User: The target is the response regulatory domain-containing protein of an Acidobacteriota bacterium, possibly just one domain of it. Its site is a mostly helical surface with an adjoining loop, and the binder is a nanobody.

Target sequence: MVRSAHSLSRKLLILCVEDNEVQLRLRKLVLERDGYFVVSACNATEALRVFRKNPVCLVLTDHTLRGATGTQLAARMKRLKPEVPIVLYSGRPPESMGPVDCYIHKSESVEHFLSMIGDLVTRSAK

Starting nanobody: QVQLVESGGGLAKPGGSLRLSCVATGTDFDFLLAGWYRQAPGKDRELVAEIVDEDNTSYADSVKGRFTISRDDAKNAVYLQMSDLKSEDTAVYYCNIILIDPSLPLSEVERYWGQGTRVTVSS

How do the two meet?

Reply: All structures and binding outcomes here are predictions, with no experimental measurements behind them. Numbering runs sequentially along each chain, without an antibody scheme.

In the binder's CDR1, L32 rests against target L29, V30 and R33, while L33 meets target L29. Binder D30 and framework D73 form salt bridges with target R33, which also lies near the like-charged binder R71. In CDR2, E50 pairs with target R25, N56 hydrogen-bonds to target E32, and V52 contacts target L29 and R33. In CDR3, P102 and L104 make backbone hydrogen bonds to target V110, with P102 also bonding to target E111, and L106 lies against target L26, R27 and V110.

User: What does F31I in CDR1 do?

Reply: It is predicted to be neutral, so the starting design remains the parent, the design on which new mutations are made. Both phenylalanine and isoleucine only graze target R33.

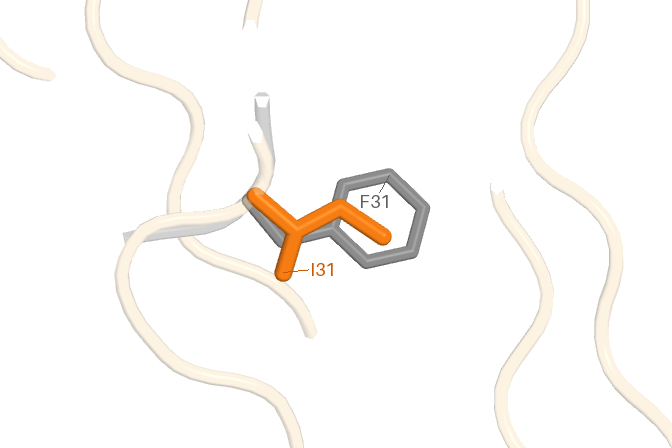
Close-up of F31I, with the old side chain gray and the new one orange; target residues, blue in close-ups, are too distant to be drawn here. These views use one predicted model apiece and draw its polar contacts as dashes; a bond that most other predictions lack is treated as absent in the text.

User: What about E50D with N56Y in CDR2?

Reply: The mutant ranks about level with the parent and is not kept. The shorter D50 still pairs with target R25. Y56 trades the hydrogen bond to target E32 for packing against target E32 and F37, plus a hydrogen bond to the backbone of target Y36. Binder V52 also reaches target E32, and binder D55 pairs with target K11, yet the broader contact brings no evident advantage.

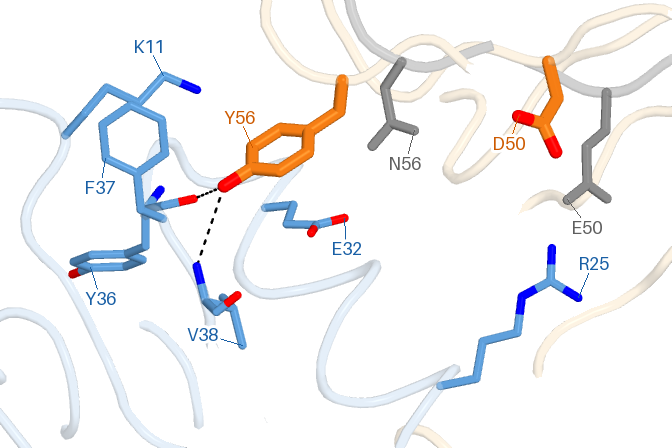
E50D and N56Y with target K11, R25, E32, Y36, F37 and V38.

User: And S103H in CDR3?

Reply: It is expected to bind about as well as the parent, which stays. Serine hardly reaches target S109, whereas histidine hydrogen-bonds to target E111. That bond may do little more than replace bonds to water.

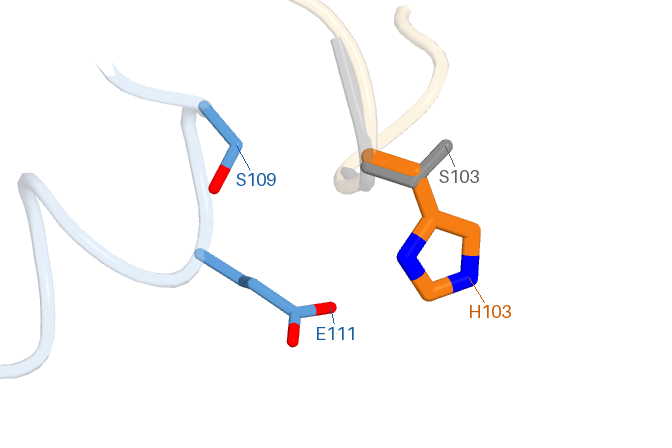
S103H with target S109 and E111.

User: How does L106K, also in CDR3, fare?

Reply: It ranks far lower and is discarded. Leucine sits against target L26, R27 and V110, but the lysine mutant cannot be placed reliably on the target. A likely cause is the cost of burying a charge in a largely hydrophobic patch.

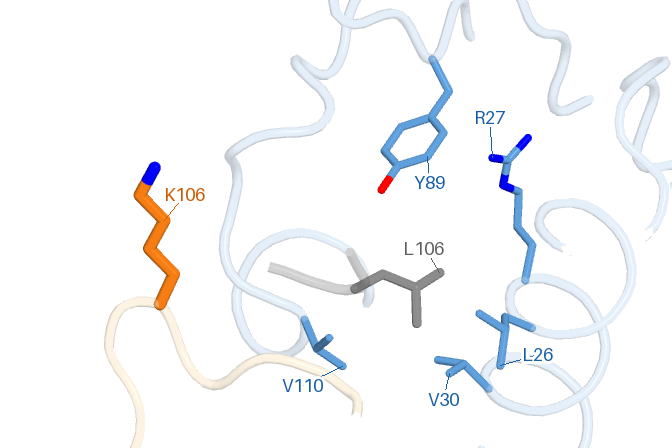
L106K laid onto the parent's pose, with target L26, R27, V30, Y89 and V110.

User: What happens with D53T in CDR2 and S103K in CDR3?

Reply: This mutant is predicted to bind more tightly and becomes the parent. T53 packs against target R33, which aspartate only brushes, and K103 forms a salt bridge with target E111. Lysine carries a more dependable positive charge than histidine, which may suit that glutamate, but either mutation or both could account for the gain.

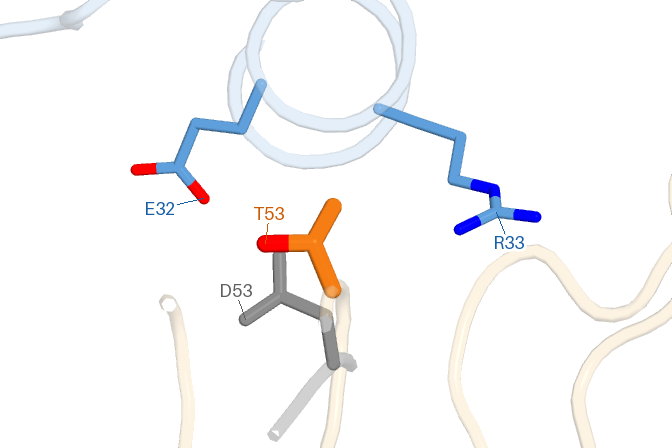
D53T with target E32 and R33.

User: And L33Y in CDR1 together with L106I?

Reply: The pair is superior by the score, and both are carried forward. Y33 keeps leucine's contact with target L29. Position 106, which in the parent meets target L26, R27, V30 and V110, now meets target L26, V30 and F113. Binder D30 loses its salt bridge to target R33. A better hydrophobic fit is plausible, though the two contributions cannot be separated.

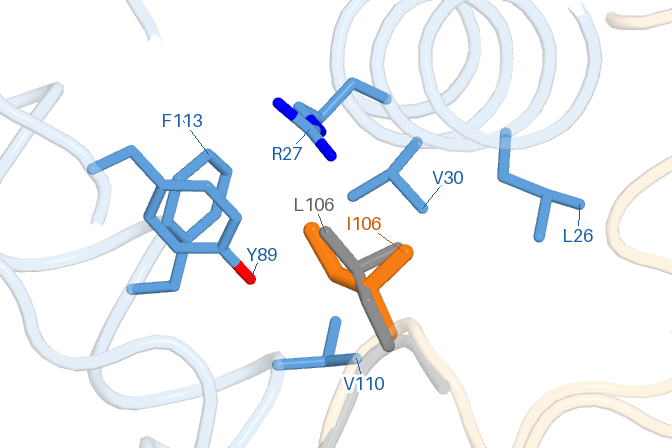
L106I with target L26, R27, V30, Y89, V110 and F113.

User: What about P102L with V109A, both in CDR3?

Reply: Together they are predicted to be neutral, leaving the parent in place. L102 preserves the backbone hydrogen bonds to target V110 and E111 and adds packing against that valine. A109 still touches target L26, now joined by binder I98. Meanwhile, binder E50 loses its salt bridge to target R25, and binder I100 its packing against target V110, so gains and losses may cancel.

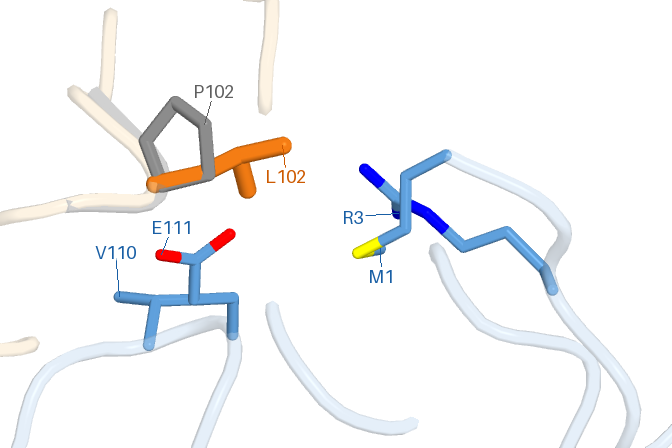
P102L with target M1, R3, V110 and E111.

User: What does D101N in CDR3 do?

Reply: It is predicted to be beneficial and joins the parent. Both side chains make only glancing contact with target V110, and the salt bridge from binder E50 to target R25 disappears, so the contacts do not explain the gain. Removing a negative charge from a loop that binds beside target E111 might help.

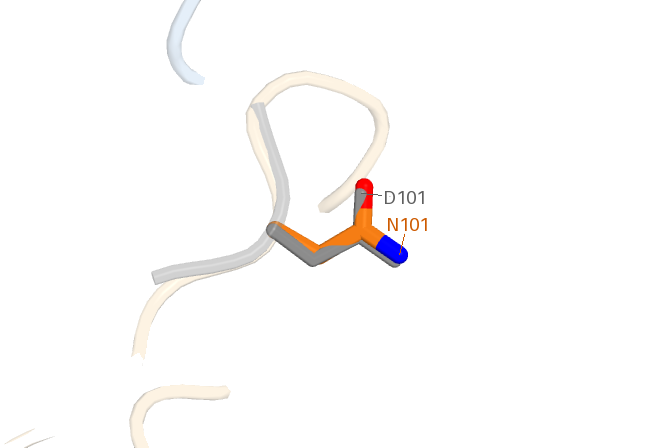
D101N, with no target residue near enough to draw.

User: And S107D in the binder's CDR3?

Reply: The mutant is expected to be a weaker binder and is dropped. Serine has no consistent target contact, while aspartate skims target Q23 and L26, and binder K103 adds packing against target E111. An unpaired charge beside the hydrophobic patch may be unfavorable, though such light contacts are thin evidence.

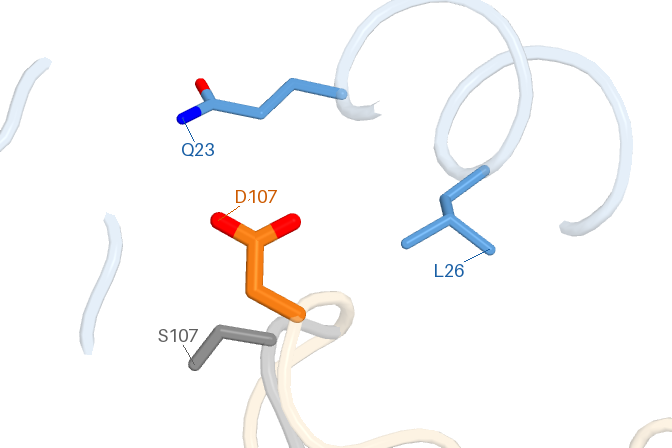
Binder S107D with target Q23 and L26.

User: How does Y33T compare?

Reply: It ranks lower, so Y33 stays. Tyrosine lies against target L29, which the small threonine scarcely reaches, suggesting that this position needs enough bulk to cover the leucine. Binder E50 regains its salt bridge with target R25 without making up the difference.

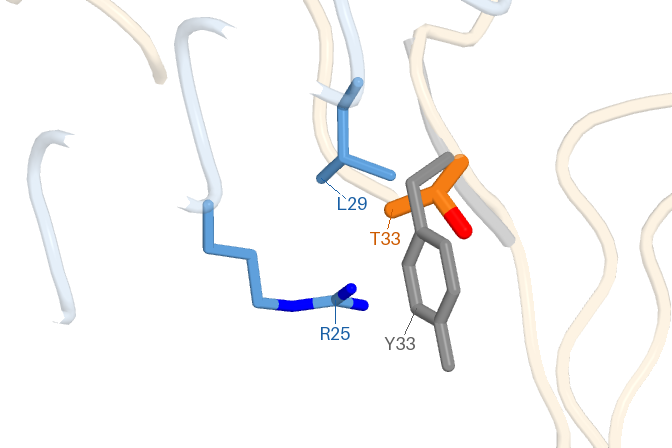
Y33T with target R25 and L29.

User: What about V109A alone?

Reply: It is about equal by the score and is not adopted. Alanine contacts target L26 as valine does, and binder I106 picks up target R27. The extra bulk of valine appears dispensable here.

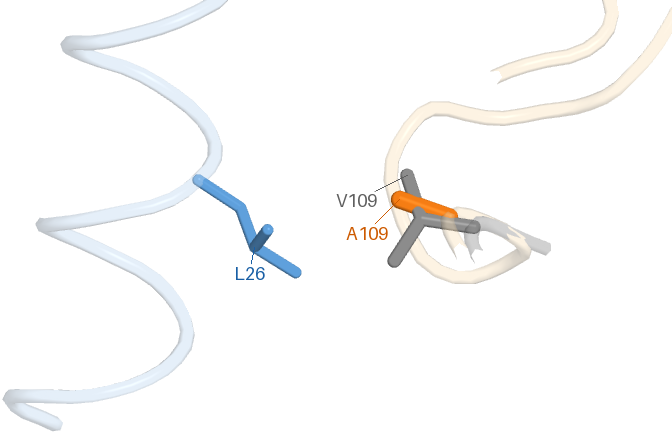
V109A with target L26.

User: And R111E in the binder's CDR3?

Reply: The charge reversal is predicted to be neutral, and the parent is unchanged. Arginine only brushes target V22 and L26, and glutamate makes no lasting contact. The position is probably too peripheral for its charge to matter much.

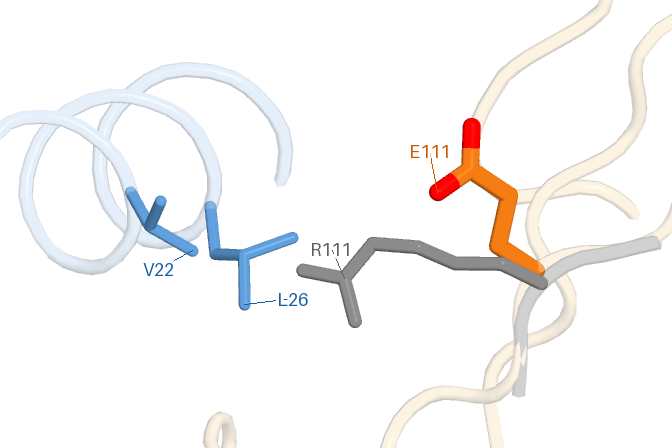
Binder R111E with target V22 and L26.

User: What happens with Y33Q plus L104S in CDR3?

Reply: This mutant is predicted to bind more weakly and is set aside. Q33 still meets target L29, and S104 keeps the backbone hydrogen bond to target V110. Binder D30 even regains its salt bridge with target R33, and binder I106 adds target R27. The contacts offer no clear explanation. Both new side chains are more polar, which may suit this surface less well, but neither can be blamed alone.

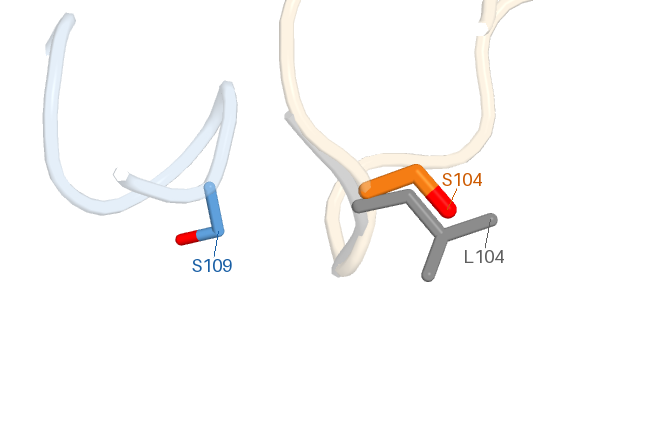
L104S with target S109.

User: What does F31I do in the current parent?

Reply: Here it ranks higher and is carried forward. Position 31 still only grazes target R33, but binder V52 gains a backbone hydrogen bond to that arginine. The effect may be indirect, through the way neighboring loops settle. Since the same mutation is neutral in the starting design, its value seems to depend on the surrounding sequence.

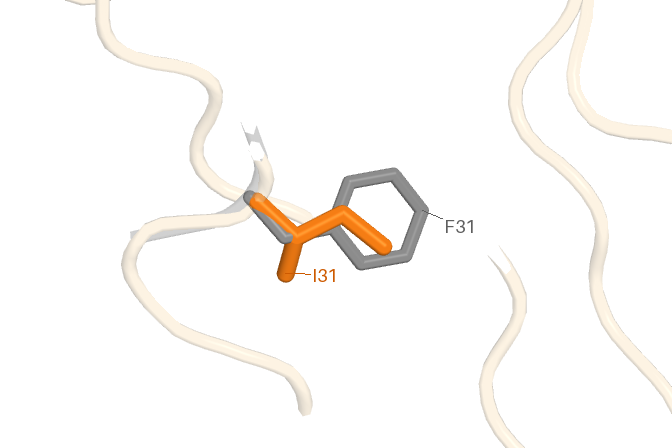
F31I, with no target residue close enough to show.

User: And P102H with P105Y in CDR3?

Reply: The pair is inferior by the score, so both prolines remain. H102 retains the backbone bonds to target V110 and E111 and adds packing against that valine, while Y105 rests on target S107 as proline does. No lost contact accounts for the result. Proline restricts the backbone, so replacing both may loosen the loop.

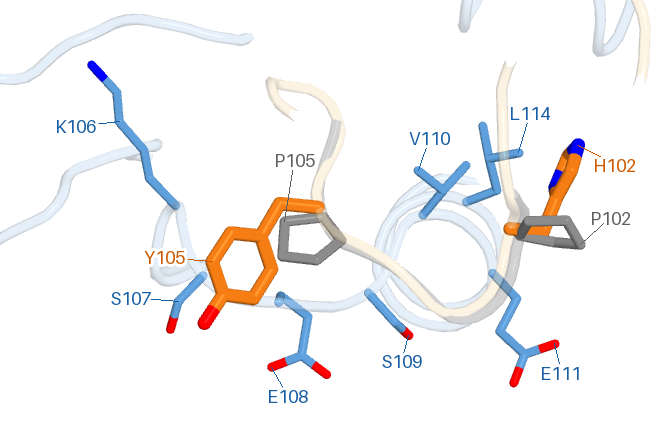
P102H and P105Y with target K106 through E111 and L114.

User: How does L32Q in CDR1 fare?

Reply: It is predicted to be strongly deleterious and is rejected. Leucine covers target L29, V30 and R33. Glutamine loses target V30, although it keeps the others and hydrogen-bonds to the arginine. Binder T53 and D73 also lose their hold on target R33, and binder I106 loses target V110. New contacts from binder V52 and I98 to target L29, and from binder N56 to target E32, do not compensate. Leucine seems to be a hydrophobic anchor that positions its neighbors.

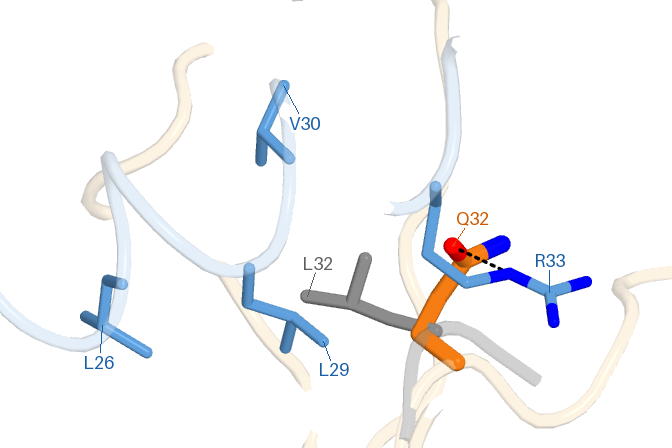
L32Q with target L26, L29, V30 and R33.

User: What about P105G with I106T?

Reply: The mutant is expected to be a much weaker binder, and the parent stands. Where proline packs against target S107, glycine only skims target K106 through V110. T106 keeps target V30, V110 and F113 but loses target L26. It gains a hydrogen bond to target Y89, as binder S107 does to target Q23. A more flexible loop, poorer hydrophobic burial or both may outweigh those bonds.

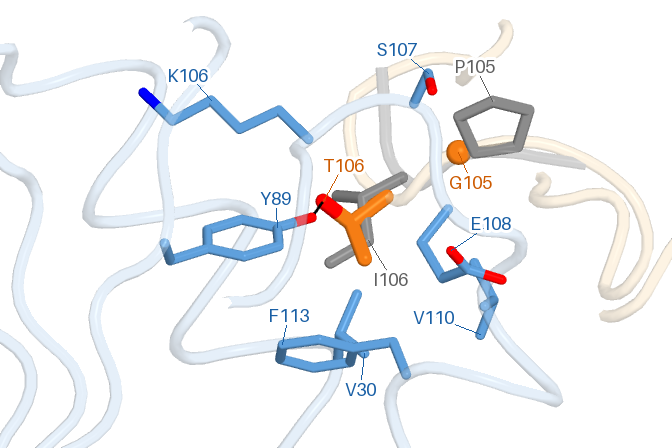
P105G and I106T with target V30, Y89, K106, S107, E108, V110 and F113.

User: Which design ranks highest overall?

Reply: The one carrying F31I, L33Y, D53T, D101N, S103K and L106I. It ranks far higher than the start, and its interface is predicted with confidence.

Final nanobody: QVQLVESGGGLAKPGGSLRLSCVATGTDFDILYAGWYRQAPGKDRELVAEIVTEDNTSYADSVKGRFTISRDDAKNAVYLQMSDLKSEDTAVYYCNIILINPKLPISEVERYWGQGTRVTVSS

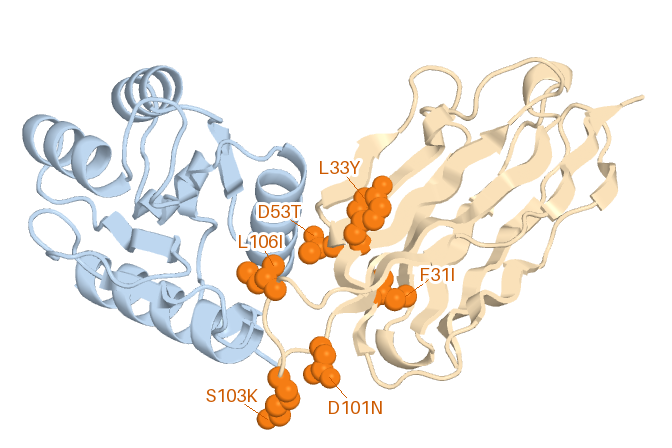
The whole final complex, with the target pale blue, the binder pale orange and the side chains that differ from the start as orange spheres.

User: What does this target want from a binder?

Reply: The predictions favor hydrophobic cover for target L26, L29, V30, V110 and F113. Binder positions 32 and 106 appear central, with leucine at 32 and an aliphatic side chain such as isoleucine at 106. At binder 33, a large tyrosine is favored over a small threonine against target L29.

In CDR3, the favored design bonds the backbone of 102 and 104 to the target's backbone at V110 and E111, retains prolines at 102 and 105, and sets K103 against target E111. It also surrounds target R33 with binder L32, V52, T53 and D73. The support for T53 and K103 is joint. Binder N101 and, in this background, I31 are favored despite little direct contact, while binder 109 tolerates alanine and 111 tolerates glutamate.

The predictions argue against polar or charged side chains at binder 32 and 106, aspartate at 107, and the tested pairs that replace L104 or P105. They give no support for trading hydrophobic packing for extra hydrogen bonds or salt bridges.